Researcher: The site has a cysteine in a strand, with a tryptophan in a loop close by. The target is a peptide-methionine (R)-S-oxide reductase from Pseudomonadota, or possibly one domain of it.

Its sequence is: MALAQKIEKLVLSDKEWRMKLTEKQFKILRKEGTEKPWSSPLNDEKREGVYHCAGCDLALFTSEMKYDSGTGWPSFYTHIEDALETKLDFKLIVPRTEYHCARCGGHQGHVFKDGPEPTGQRWCNNGEALRFVPHEKG

The starting binder is: YSKYYELVVSLAQQGDAELQAKLMKQNPEVIKAFEEFLKEAKKHAKTEKGLKYYEKYKRFYEEVKKILKQ

Predicted structure:
């Protein structure tokens, strides 16, 4: 157990999550669903602010990390330090790298290596798994 | 199929037509997913930027189809 994990884990039952989340949020955050492309208003969100986990409100991305990937999902080239954890996902015929909120384990999406500089990464996020908080005049 | 959307889009972003064709040959559901994605991309191609993305995906699929037939 490494001291690098300073984020205190939040563990709730499925019942507790269902009381806290909408059905759409639950299917994505707790059951690893993927929303339809171009379904999230966050695809068009251009204001400065912070994107939080919709389940536990941990800050995951800032608006400066967001870019238009042309894929129909909110996309980020990096993330807030320590906010995400990854795992290999073998659910499809090609392995993918899944990522989730480091606090509550809520599924966020998959990361790919086709992103822009400086990272070359595309953190492809379900908009339903995020809550956007604009800085001012939001 | 929505479960293949991220995968088919990722391969198109990477330009990996050979792998896309291989997966489509092994799993025809991947074909349906990419065609559905193209439909959605066309619907949202209303700006110059959106049209450029749609044309990129369309060109990629033409390349994939050539590999599938040859």
């Amino acid at each position: 157990m490494a001291l690098a994990q300073k984020i205190e884990k939040l563990v709730l039952s499925d019942k507790e999550w269902r009381m806290k989340l909408t059905e759409k949020q639950f299917k994505i955050l707790r059951k690893e669903g993927t929303e339809k492309p171009w379904s999230s208003p966050l695809n068009d969100e251009k204001r400065e602010g912070v994107y939080h986990c919709a389940g536990c409100d941990l800050a995951l991305f800032t608006s400066e990390m967001k870019y238009d990937s042309g894929t129909g999902w909110p996309s980020f080239y990096t993330h807030i330090e320590d906010a995400l954890e990854t795992k290999l996902d073998f659910k499809l015929i090609v392995p993918r790298t899944e990522y989730h909120c480091a606090r509550c384990g809520g599924h966020q999406g998959h990361v790919f290596k086709d992103g822009p500089e400086p990272t070359g990464q595309r953190w492809c996020n379900n908009g339903e798994a995020l809550r956007f908080v604009p800085h001012e005049k939001g | 199929y929505s479960k293949y959307y991220e995968l088919v889009v990722s391969l198109a972003q990477q330009g990996d037509a050979e792998l896309q064709a291989k997966l489509m040959k092994q799993n025809p559901e991947v074909i349906k997913a990419f065609e559905e994605f193209l439909k959605e991309a066309k619907k949202h191609a209303k700006t110059e930027k959106g049209l450029k993305y749609y044309e990129k995906y369309k060109r990629f699929y033409e390349e994939v189809k050539k590999i599938l037939k040859q």

How do they meet?

Modeller: Every structure and effect on binding here is computed, not measured. The binder's first helix lies across the site, with its E6 beside that cysteine and tryptophan, the target's C124 and W73. Helix 2 meets the target's I93 and V94, helix 3 its W38, and helix 4 its loop from D68 to G70. Each design is one edit to the best binder so far, the incumbent.

Researcher: What does F37→I do in helix 3?

Modeller: Predicted binding is reduced. The phenylalanine rests against the target's W38 and T71, while isoleucine meets only the target's P37. A shorter, branched side chain probably cannot span the space the ring covers.

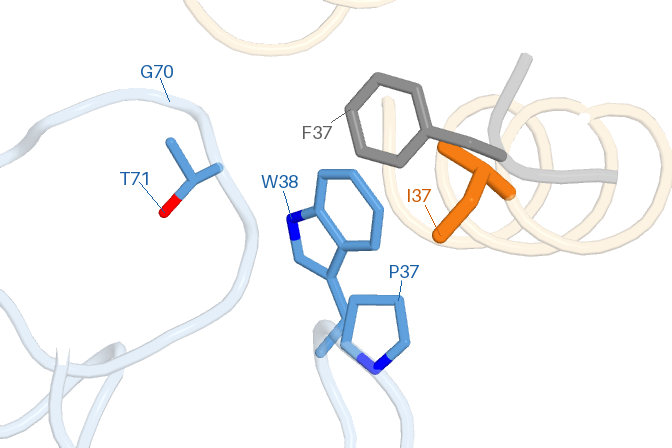
F37→I beside the target's P37, W38 and T71, with the old side chain gray, the new one orange and target residues blue. Only one of the repeated predictions is pictured each time, with dashes for its possible hydrogen bonds; the text follows the consensus of the predictions, so the two can differ.

Researcher: And Y5→W in helix 1?

Modeller: That improves predicted binding, and the design becomes the incumbent. Tryptophan keeps the tyrosine's contacts with the target's P37 and W73 and extends to its K36. The broader ring seems to cover more of this loop surface.

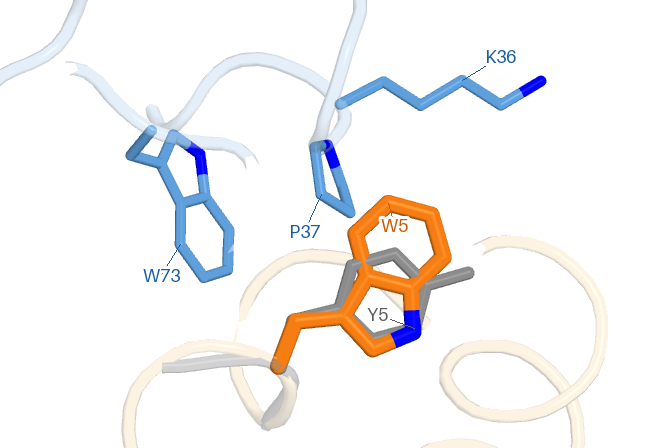
Y5→W with the target's K36, P37 and W73.

Researcher: How about A41→L in helix 3?

Modeller: Predicted binding is greatly reduced. Both residues touch the target's W38, but with leucine the binder's Y57 loses its contact and backbone hydrogen bond with the target's G70. The extra bulk may push the binder away from that loop.

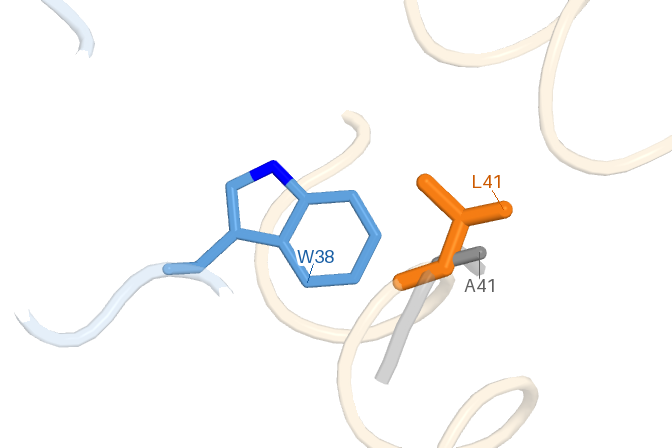
A41→L with the target's W38.

Researcher: What happens with S10→I in helix 1?

Modeller: There is a large reduction in predicted binding. Isoleucine keeps serine's contact with the target's F112 and adds its R96. However, the binder's W5 loses the target's W73, and the binder's E6 trades the target's H110 for a hydrogen bond to T34. A larger residue here appears to displace its neighbours.

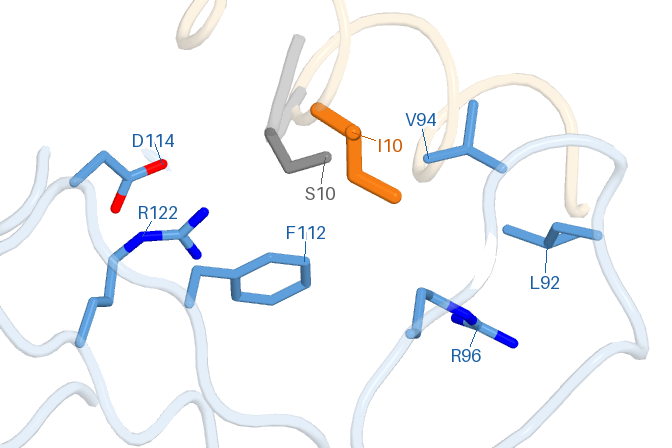
S10→I near the target's R96 and F112.

Researcher: And A41→P?

Modeller: It sharply reduces predicted binding. Alanine sits against the target's W38, but the proline variant cannot be placed reliably, so there are no new contacts to interpret. Proline lacks the backbone NH that a helix uses for hydrogen bonding and may distort helix 3.

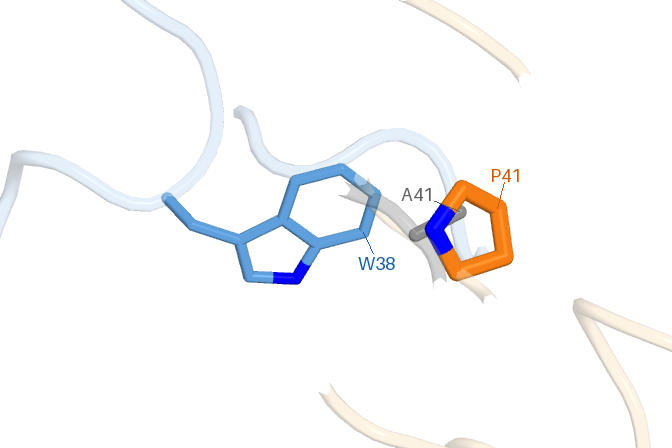
A41→P, laid onto the earlier design's pose, with the target's W38.

Researcher: What about L23→M in helix 2?

Modeller: Predicted binding is essentially unchanged, and the incumbent stays. Leucine lies against the target's I93 and V94, whereas methionine only grazes them. A snug fit here may matter little.

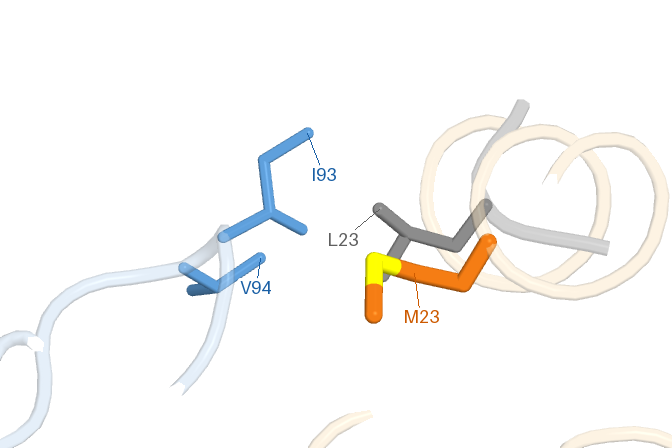
L23→M with the target's I93 and V94.

Researcher: How does E6→S in helix 1 fare?

Modeller: Predicted binding is strongly reduced. In the incumbent, glutamate touches the target's T34 and W73, hydrogen-bonds to its H110 and forms a salt bridge with its R96. Serine offers only a hydrogen bond to R96, and probably leaves this pocket largely empty.

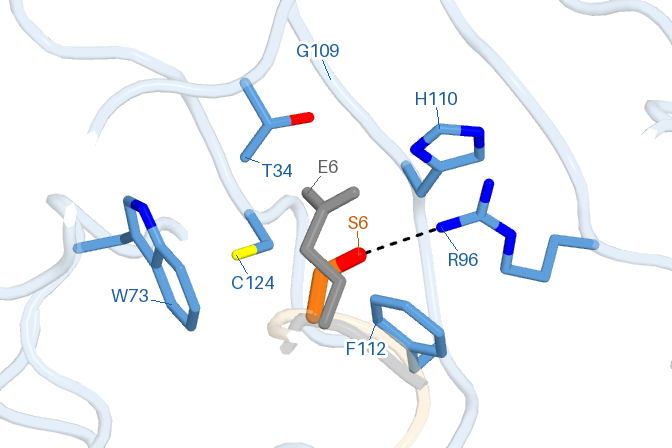
E6→S among the target's T34, W73, R96 and H110.

Researcher: And V9→I, on the same helix?

Modeller: It reduces predicted binding by a wide margin. Both side chains meet the target's T71 and W73, while the binder's L19 replaces L23 against the target's V94. The extra carbon might shift the binder, but the contacts do not explain so large a loss.

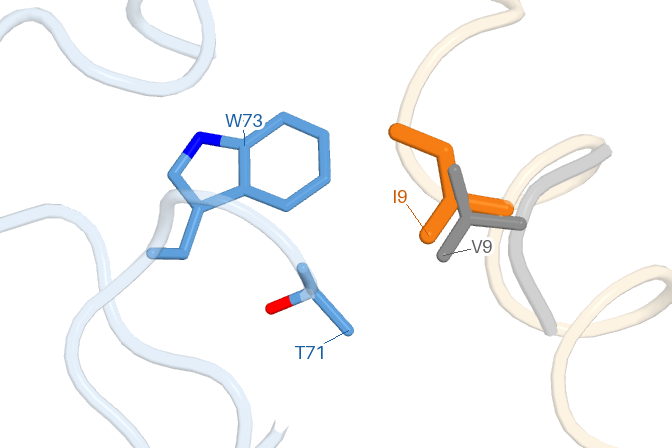
V9→I with the target's T71 and W73.

Researcher: What does E6→M do?

Modeller: Predicted binding is improved, making this the incumbent. Methionine gives up the salt bridge to the target's R96 and the hydrogen bond to H110, keeps T34 and W73, and reaches C124. The binder's L7 and L19 also pick up the target's R96 and V94, respectively. A long, flexible, nonpolar chain may fill the pocket without the cost of burying a charge, which is plausible for an enzyme that acts on oxidized methionine.

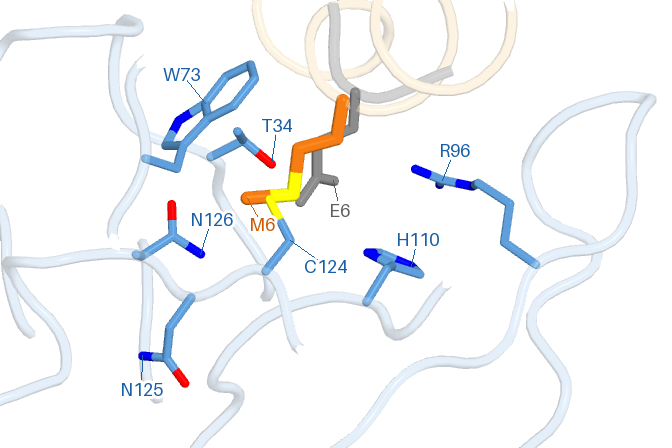
E6→M among the target's T34, W73, R96, H110 and C124.

Researcher: How about Q13→I in helix 1?

Modeller: This design improves predicted binding and takes over as incumbent. Glutamine hydrogen-bonds to the backbone of the target's S69 and touches T71 and D114, and isoleucine keeps only D114. Elsewhere, the binder's K3 backbone gains a hydrogen bond to the target's R96, its S10 gains one to D114, and its E40 reaches the target's P37. The compact side chain may let the binder settle better, with the benefit arising at other positions.

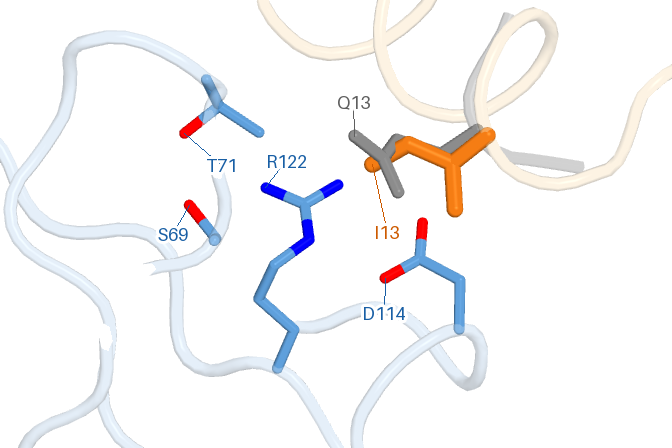
Q13→I with the target's S69, T71 and D114.

Researcher: And I13→Y?

Modeller: Predicted binding is heavily reduced. Tyrosine adds the target's S69 and T71 to D114, and the binder's S10 and Q14 gain hydrogen bonds to the target's R122 and D114. Yet the binder's M6, L23 and F37 lose the target's F112, V94 and T71, respectively. The ring seems to make its own contacts at the expense of the wider fit.

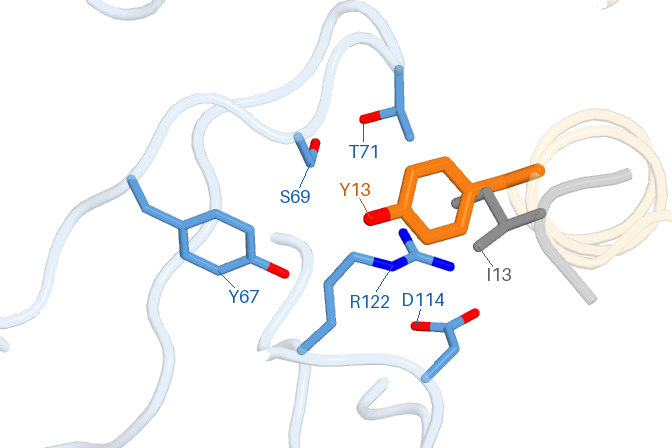
I13→Y near the target's S69, T71, D114 and R122.

Researcher: What happens with M6→N?

Modeller: A reduction in predicted binding follows. The incumbent's methionine touches the target's T34, W73, F112 and C124. Asparagine keeps only F112 of these and hydrogen-bonds to R96 and H110. Those bonds apparently cannot make up for its shorter reach.

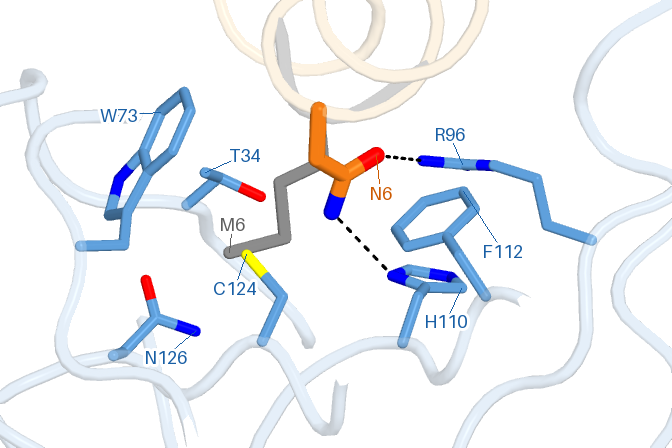
M6→N among the target's T34, W73, R96, H110, F112 and C124.

Researcher: What about E40→N in helix 3?

Modeller: Predicted binding is reduced. Glutamate lies along the target's K36, P37 and W38 and forms a salt bridge with the lysine. Asparagine, shorter and neutral, retains only W38. Length and charge may both matter, and this edit does not separate them.

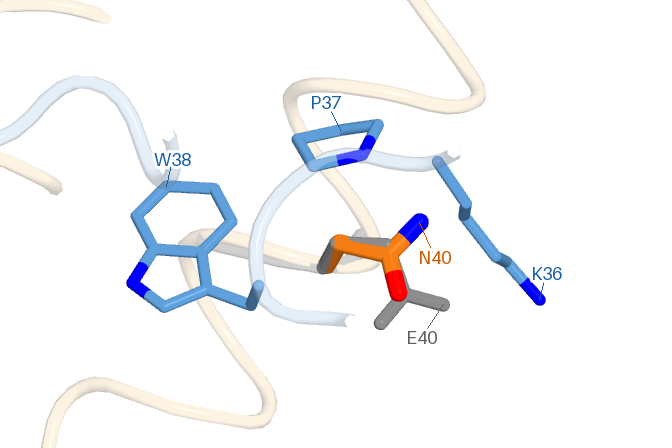
E40→N with the target's K36, P37 and W38.

Researcher: And M6→S?

Modeller: This greatly reduces predicted binding. Serine touches the target's F112 and hydrogen-bonds to R96, but misses T34, W73 and C124. As when it replaces glutamate, it looks too small for the pocket.

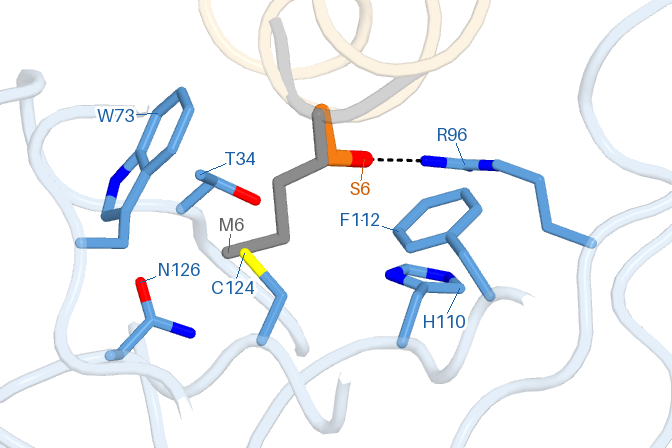
M6→S among the target's T34, W73, R96, F112 and C124.

Researcher: How does W5→F fare?

Modeller: With phenylalanine, predicted binding is reduced. It keeps the target's K36, P37 and W73 but loses E35, and a new salt bridge from the binder's E36 to the target's K36 does not compensate. Tyrosine and phenylalanine both trail tryptophan, which suggests that ring area counts here.

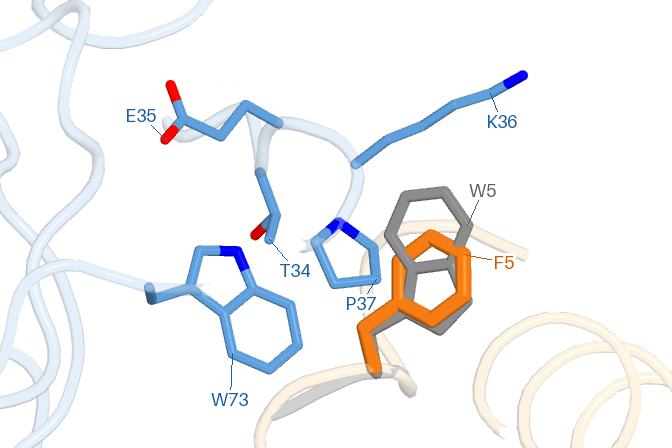
W5→F with the target's E35, K36, P37 and W73.

Researcher: What does E36→P do in helix 3?

Modeller: The reduction in predicted binding is large. Glutamate only brushes the target's K36, and proline makes no lasting contact with the target, though the binder's Y4 gains the target's R96. With so little contact to lose, the likelier cause is distortion of the helix carrying the binder's F37, E40 and A41.

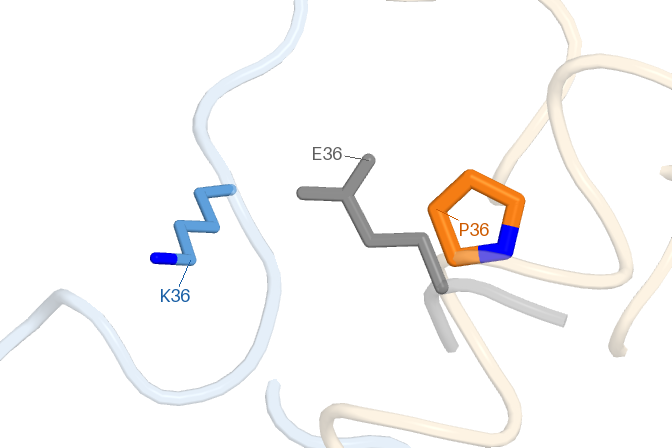
The binder's E36→P with the target's K36.

Researcher: And M6→V?

Modeller: Predicted binding is much reduced. Valine retains the target's W73 and F112 but falls short of T34 and C124. The hydrogen bonds from the binder's K3 and S10 disappear, as does its F37 contact with the target's T71, although its I13 and Q14 gain contacts. Being nonpolar seems insufficient without length.

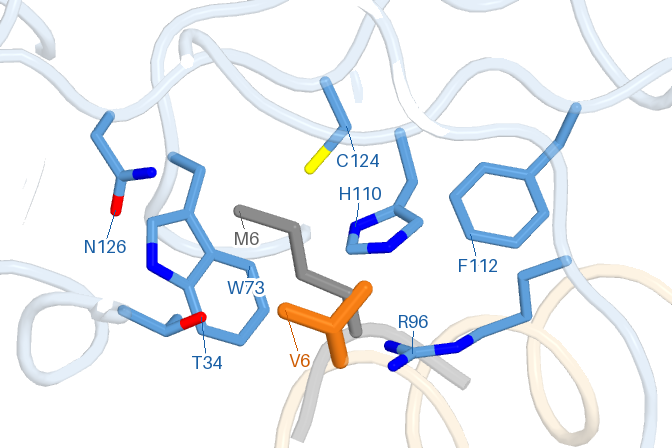
M6→V among the target's T34, W73, F112 and C124.

Researcher: How about L7→I in helix 1?

Modeller: That leaves predicted binding about unchanged, so the edit is not kept. Isoleucine preserves the contact with the target's V94 and adds R96, while the binder's L23 moves from the target's I93 and V94 to L92. This hydrophobic patch appears to accept either arrangement.

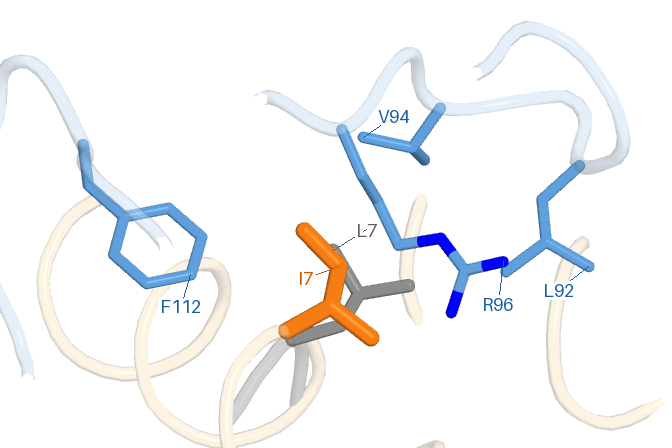
L7→I near the target's L92, V94 and R96.

Researcher: And K3→R, near the start of helix 1?

Modeller: Predicted binding is much the same, and the incumbent stands. Arginine loses lysine's contact with the target's L92 but keeps the hydrogen bond to R96. That bond comes from the binder's backbone, which may explain the tolerance.

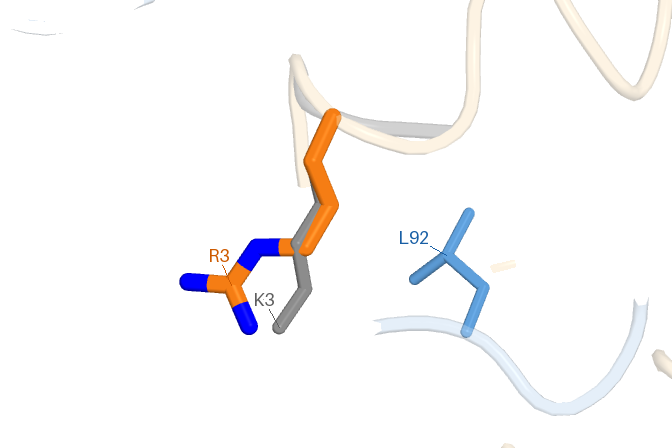
K3→R with the target's L92.

Researcher: Which design is best overall?

Modeller: The one carrying Y5→W, E6→M and Q13→I. Its predicted binding is greatly improved over the start, and its interface is modelled with confidence.

Its sequence is: YSKYWMLVVSLAIQGDAELQAKLMKQNPEVIKAFEEFLKEAKKHAKTEKGLKYYEKYKRFYEEVKKILKQ

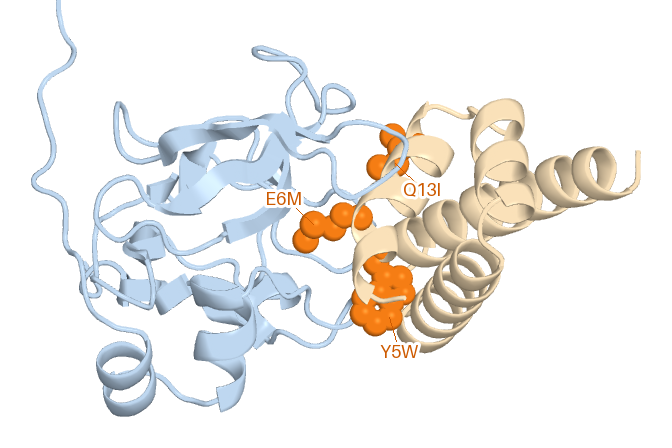
The final complex, with the target pale blue, the binder pale orange and side chains that differ from the start as orange spheres.

Researcher: So what does this target want from a binder?

Modeller: The predictions favor an interface carried by helices 1 and 3. At binder position 6 they favor a long, flexible, nonpolar chain among the target's T34, W73, F112 and C124. Methionine does best, ahead of glutamate, and short residues fall behind it whether polar or not. Position 5 prefers tryptophan's broad ring over the target's E35 to P37 and W73. Position 13 prefers compact isoleucine to glutamine or tyrosine.

Around the target's W38, they favor phenylalanine at binder position 37, alanine at 41, and glutamate at 40, within reach of the target's K36. The binder's Y53 and Y57 hydrogen-bond to the backbone of the target's D68 and G70, though no edit tests them directly. Binder positions 3, 7 and 23 tolerate the conservative swaps tried.

The predictions argue against enlarging the binder's V9, S10 or A41, against proline in helix 3, and against gaining contacts at one position while dislodging the rest of the interface.